The target was the DUF2383 domain-containing protein from Arenibacter.

Target sequence: MSARWLIAATYVSPTKANEMIHSNMENKSGPEIANRLYQVIQKNKASEEAYSKAANKVISANLKSHFQEIYTKRKRFDQTLTKEVSRIFPEPLPVAWKDNHIDLWIDIESIIRSSDDVTILNACLQGDRLAVREYNELLEKYSLPFEVYHAIRKHKMFIEVDLQKMSNRKVYNS

Starting minibinder sequence: PERPLTPEEFRALTAALEMYVFYFLDMYEDARDGFDLDDPADRPIVDREFRSYLKDIVALAEEIVRRAPPPA

This is the structural model for those sequences.
Amino acid sequence: MSARWLIAATYVSPTKANEMIHSNMENKSGPEIANRLYQVIQKNKASEEAYSKAANKVISANLKSHFQEIYTKRKRFDQTLTKEVSRIFPEPLPVAWKDNHIDLWIDIESIIRSSDDVTILNACLQGDRLAVREYNELLEKYSLPFEVYHAIRKHKMFIEVDLQKMSNRKVYNS
Amino acid sequence: PERPLTPEEFRALTAALEMYVFYFLDMYEDARDGFDLDDPADRPIVDREFRSYLKDIVALAEEIVRRAPPPA
């Protein structure tokens, strides 16, 4: 990693850039940030799989099509985030040594297997609302590498649009 | 009073501005491909993110201009 990468990796906003230049503040622990990002990657994979299963389970053709579109978008963003995190933190942290499974999406998958379309939709809405909340915390509390910051910010925007469409029940209106 | 940027700080902030512009255009392209910008569900959320990015770009550019190191 060159000095150019280090500068780009620490810059997230004009306010944060100014603070870093003037305070000589170190990032919070590099291992802590990397550990948090790999946990996000695991949650994103679980969400991606849940939407694939939801698309297969639901009966409404419009809802099935919408969930498949979400799945395709989530898969692309998950690949992008994984690529950027693994490039910047090439030695994976021991997240795999802990049983930090993503219980929310495991619970949502159980709901998908045994529920009707409306219940499945509401479970996915809840999961995505919590994902947006987690992304907001991540973007506000950590000095993320800029490529990761941008990927998360863009992914959050797409989730928020999906939430708006599902909350307005537009997927039932055609 | 606010001190001028060092030459190193000036290069860092101008590189950051370049990256903000690049990623704004990346986001813009993906939003045009992935959303219906005439859809009232999509437009307000996309507009908020565009405005937020543009505000960051403008703020950074104004800081660079205000604090540029003196000419050699």

All structures and binding outcomes here were computed, and none was measured.

## Variant 1: A12V, L13Y, Y23L

With A12V, L13Y and Y23L, predicted binding suffered relative to the starting design, which remained the reference. On the binder's first helix, Leu23 still met target Phe146 and His150, as Tyr23 had. Val12 gained target Met20, position 13 stayed out of contact, and the binder shifted. Leucine may have fitted the target's aromatic pair less well than tyrosine, though the substitution was not tested alone.

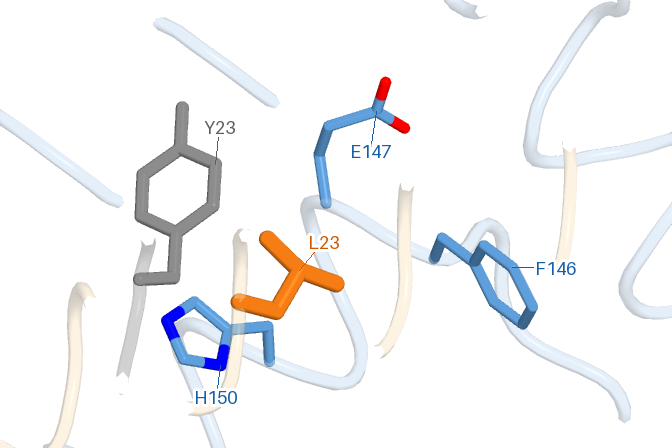
Y23L is shown beside target Phe146, Glu147 and His150, with the old side chain gray, the new one orange and target residues blue. Dashes in these pictures mark polar contacts in a single prediction; the text goes by what most predictions agree on, which may be fewer bonds.

## Variant 2: F10Y, D42N, S52A

Predicted binding after F10Y, D42N and S52A was far better than that of the reference, and all three were carried forward. On the second helix, Asn42 gave up the aspartate's salt bridge to target Lys165 and only grazed Val161, while Ala52 lost the serine's hydrogen bond to target Arg153. Position 10 made no lasting contact either way.

Elsewhere, binder Ala41 gained packing against target Gln164, binder Ile45 reached target Met157, and binder Glu49 paired with target Lys156. These gains may have outweighed the lost polar bonds, but no single substitution could be credited.

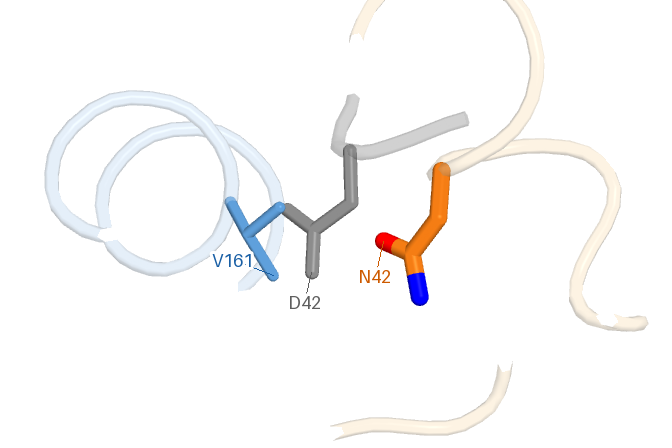
D42N is shown near target Val161, with the old binder overlaid on the new pose.

## Variant 3: M19I, Y20V, F35M

The M19I, Y20V, F35M variant was predicted to bind about as well as the reference and was not kept. On the first helix, Ile19 traded target Phe146 for Trp5, and Val20 lost the tyrosine's contacts with target Trp5, Ala8 and Phe146. In the loop, Met35 held target Phe158 and Val161 but released Met157. These positions appeared to tolerate some loss of packing.

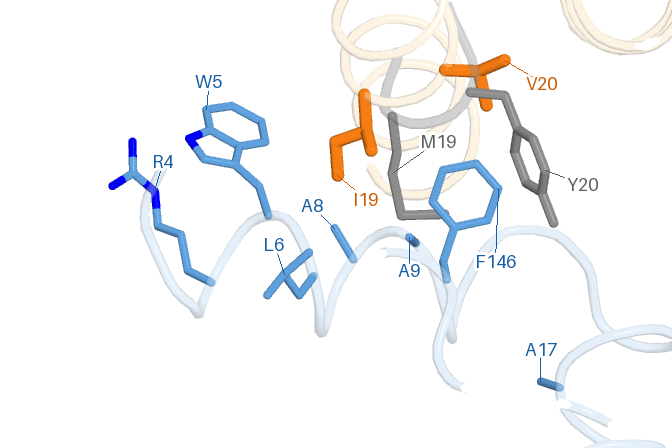
M19I and Y20V are shown with target residues including Trp5, Ala8 and Phe146.

## Variant 4: E49A, F50A, E63Q

With E49A, F50A and E63Q on the second helix, the modelled grip was looser than before. Ala49 kept target Met157 but lost the glutamate's salt bridges to Arg153 and Lys156, which may have cost more than was gained by ending repulsion from target Glu160. Position 50 had no stable target contact before or after, position 63 remained marginal, and the pose moved.

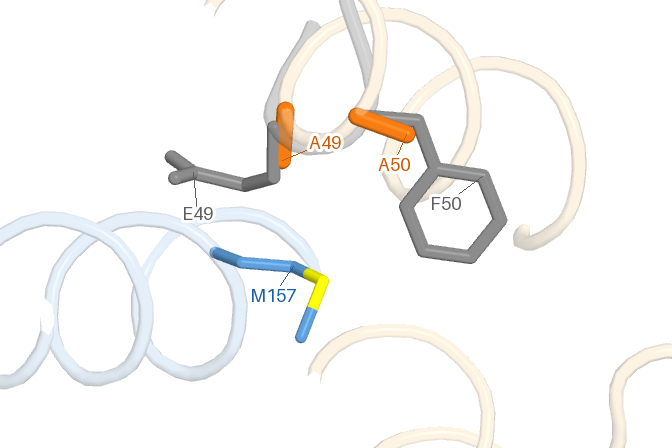
E49A and F50A are shown with target Met157, the old binder overlaid on the new pose.

## Variant 5: M27W, A41L, Y53K

Predicted binding suffered greatly with M27W, A41L and Y53K. The first helix's Met27 had lain across target His150, Arg153, Lys154 and Met157, whereas tryptophan reached only Lys154 and Met157. On the second helix, Lys53 lost the tyrosine's packing and hydrogen bond with target His150 and put a positive charge beside Arg153. Either change could have outweighed the loop's new contact between Leu41 and target Asn168.

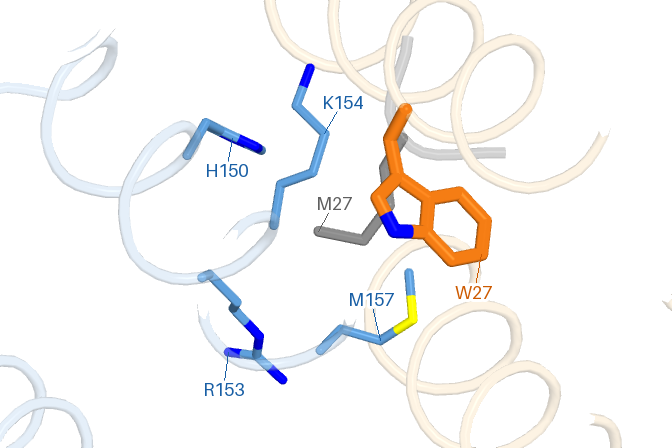
M27W is shown among target His150, Arg153, Lys154 and Met157.

## Variant 6: Y23V, F35Y, Y53E

Computed binding after Y23V, F35Y and Y53E was far worse than that of the reference. No reliable complex emerged, so the new contacts were unknown. Both replaced tyrosines had rested against target His150, and losing them together was a plausible cause. F35Y also added a hydroxyl to a ring that had faced hydrophobic target Met157, Phe158 and Val161.

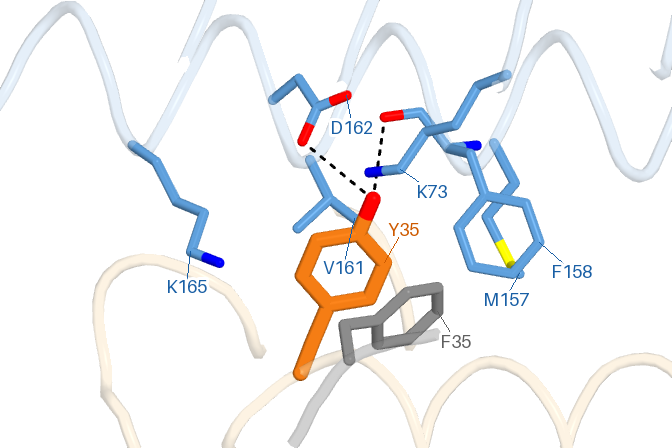
F35Y is shown with target residues including Met157, Phe158 and Val161.

## Variant 7: I45M, E49K, L60A

The I45M, E49K, L60A variant was predicted to bind far worse, and its placement was too uncertain to read contacts. All three sites lay on the second helix. E49K reversed a charge that had paired with target Arg153 and Lys156, suggesting repulsion. The other substitutions may have disturbed the packing of Ile45 against target Met157, Glu160 and Val161, and of Leu60 against target Trp5.

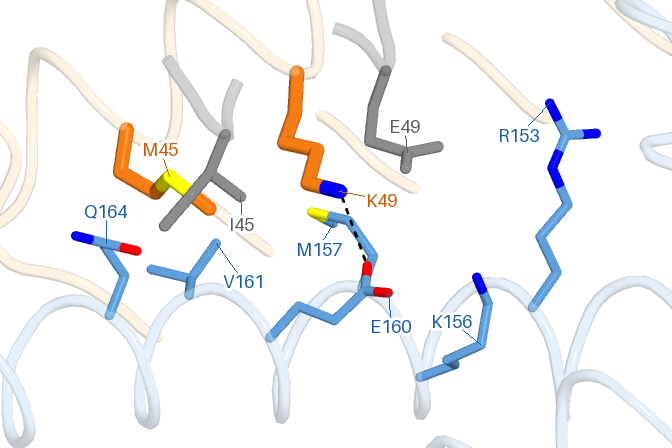
E49K and I45M are shown with target Arg153, Lys156, Met157, Glu160, Val161 and Gln164.

## Variant 8: A15I, M27E, I45L

With A15I, M27E and I45L, the expected grip was far looser than before, and the binder found no dependable position. M27E put a carboxylate where methionine had packed against target Met157 and its neighbours, and burying a charge is usually costly. Changes to Ala15, previously against target Val12, and to Ile45 could also have contributed.

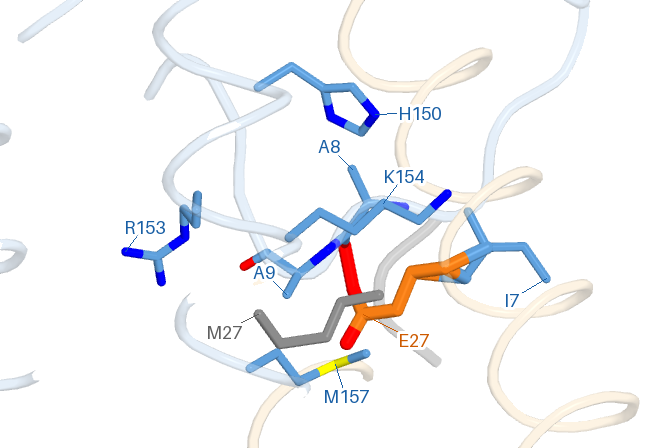
M27E is shown with target residues including His150, Arg153, Lys154 and Met157.

## Variant 9: Y23T, N42F, V46W

Modelled binding fell sharply with Y23T, N42F and V46W. On the second helix, Phe42 spread over target Val161, Gln164 and Lys165, and Trp46 firmed up a faint contact with target Met157. Thr23 retained the tyrosine's partners. However, the binder moved, separating its Glu49 from target Lys156 and removing its Tyr53 packing against target His150. Added bulk, the missing ring at position 23, or both may have unseated it.

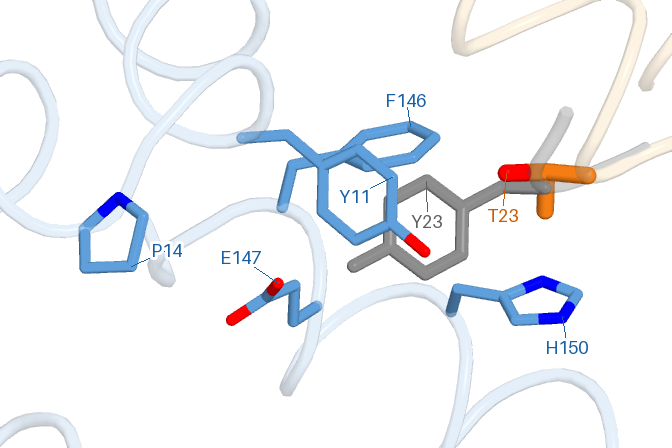
Y23T is shown with target residues including Phe146, Glu147 and His150.

## Variant 10: A15L, G34F, A52W

Predicted binding after A15L, G34F and A52W was on par with that of the reference, which was retained. Phe34, ending the first helix, lay against target Lys73 and Phe158, and Trp52 covered target Arg4, Phe146, Tyr149 and Arg153. Both sites had previously only skimmed the target. Losses may have cancelled these gains: binder position 15 left target Val12, binder Glu49 left target Lys156, and binder Tyr53 left target Arg153.

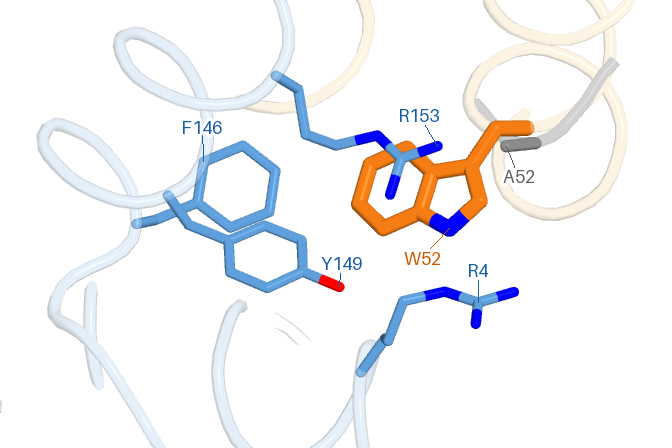
A52W is shown with target Arg4, Phe146, Tyr149 and Arg153.

## Variant 11: A16I, I45S, L60Y

The A16I, I45S, L60Y variant was computed to bind far worse. Ser45 kept target Glu160 but lost Met157 and Val161, a hydrophobic surface that a small polar side chain probably covered poorly. In the altered pose, position 16 moved from target Ala9 to Ile7, and Tyr60 exchanged the leucine's contact with target Trp5 for packing against Pro14 and hydrogen bonds to the nearby backbone.

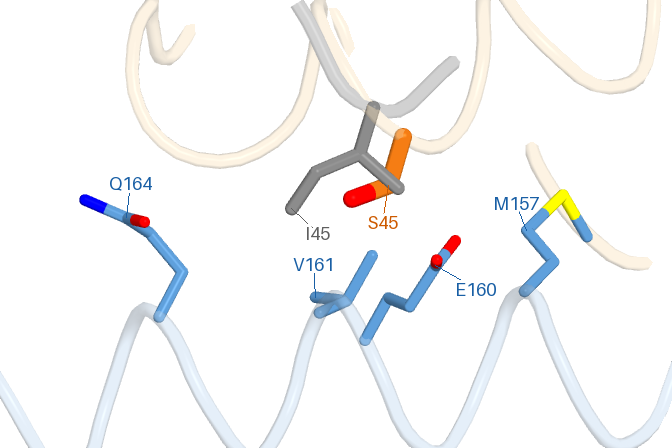
I45S is shown with target Met157, Glu160, Val161 and Gln164.

## Variant 12: A16F, M27F, D30W

With A16F, M27F and D30W on the first helix, the predicted grip was much looser. Phe27, like tryptophan earlier, lost target His150 and Arg153. Trp30 packed against target Lys154, Met157 and Phe158 but gave up the salt bridge to Lys154. Phe16 exchanged target Ala9 for Trp5, Ala8 and Phe146. The extra aromatic surface apparently did not replace methionine's flexible fit and aspartate's charge.

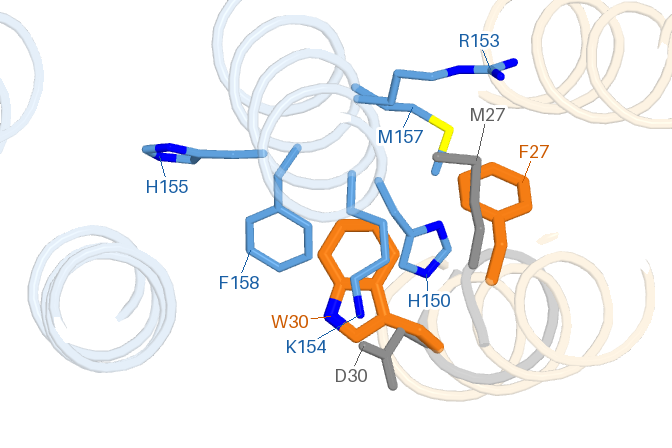
D30W and M27F are shown with target residues including His150, Lys154, Met157 and Phe158.

## Variant 13: D26S, R48S, E63R

Expected binding suffered heavily with D26S, R48S and E63R. On the first helix, Ser26 lost the aspartate's hydrogen bond to target His150 and salt bridge to Lys154. On the second, Ser48 lost the arginine's salt bridge to target Glu160, along with its repulsion from Lys156. Arg63 only brushed target Met20 and Ser23. The pose changed, suggesting that the removed charge pairs had helped align the helices.

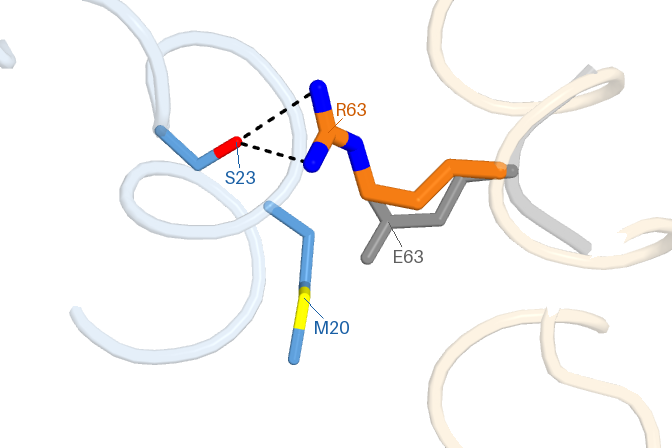
E63R is shown near target Met20 and Ser23, with the old binder overlaid on the new pose.

## Variant 14: E49H, K55V, D56I

Predicted binding after E49H, K55V and D56I was better than that of the reference, and these second-helix substitutions were carried forward. Glu49 had attracted target Arg153 and Lys156 while sitting near the like charge of Glu160. His49 instead hydrogen-bonded to target Arg153 and Glu160 and packed against Arg153, Lys156 and Met157. As both donor and acceptor, histidine plausibly suited this mixed-charge patch, although its effect was not isolated.

Val55 stayed off the interface and Ile56 grazed target Ile21. The binder resettled, bringing its Ala31, Ala52 and Tyr53 against target Met157, Arg153 and Tyr149, respectively. Its Met27 lost target Arg153, and its Ile45 lost target Met157.

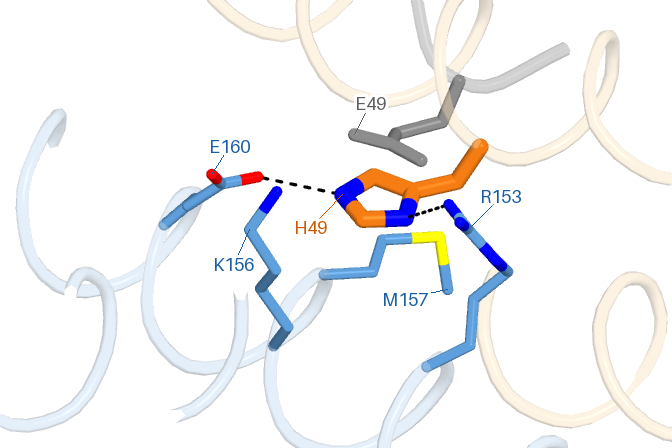
E49H is shown among target Arg153, Lys156, Met157 and Glu160.

## Variant 15: F24Y, G34D, E63F

The F24Y, G34D, E63F variant was predicted to bind worse than the new reference. Asp34 gained a salt bridge to target Arg76 and firmer contact with Phe158, while positions 24 and 63 remained unengaged. The binder shifted, however, and its Ala31 and Phe35 both left target Met157. That lost hydrophobic packing may have mattered more than the new charge pair.

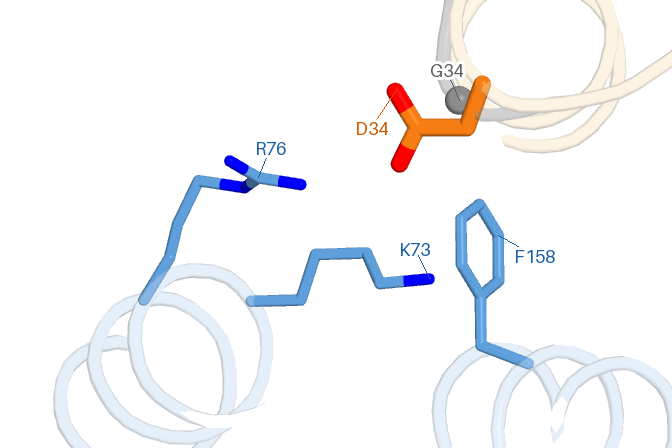
G34D is shown with target Lys73, Arg76 and Phe158.

## The resulting design

Variant 14 was the best overall and was predicted to bind far better than the start, with a confidently modelled interface. It carried F10Y, D42N, E49H, S52A, K55V and D56I.

Final sequence: PERPLTPEEYRALTAALEMYVFYFLDMYEDARDGFDLDDPANRPIVDRHFRAYLVIIVALAEEIVRRAPPPA

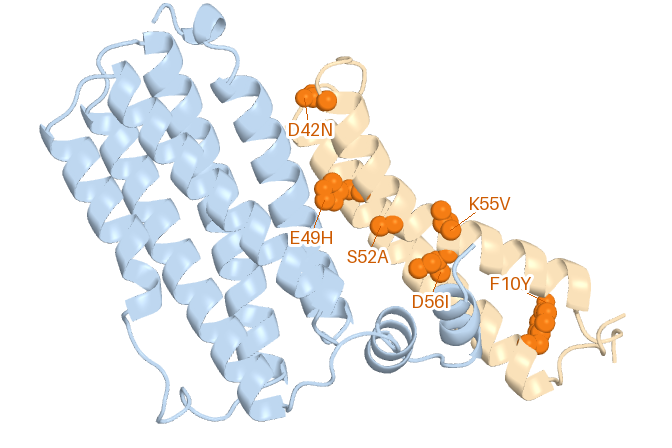
The final complex is shown with the target pale blue, the binder pale orange and side chains differing from the start as orange spheres.

## What the predictions favored

Because substitutions came in groups, these preferences were inferred. The predictions favored two binder helices laid against the target's helical stretch from Phe146 to Gln164. Binder Tyr23 and Tyr53 supplied aromatic packing around target His150, with Tyr53 adding a hydrogen bond. Flexible Met27, branched Ile45 and a hydrophobic residue at binder position 35 covered target Met157, Phe158 and Val161.

Among polar side chains, they favored binder Asp26 and Asp30 facing target Lys154, binder Arg48 facing target Glu160, and binder His49 between target Arg153 and Glu160. The original polar bonds at binder positions 42 and 52 appeared dispensable, and positions 19 and 20 tolerated aliphatic replacements.

The predictions disfavored variants with smaller side chains at binder position 23, aromatic or acidic ones at 27, charges at 53, alanine or lysine at 49, or any tested replacement of Ile45. Extra bulk or a peripheral salt bridge brought no predicted benefit when central contacts were lost in exchange.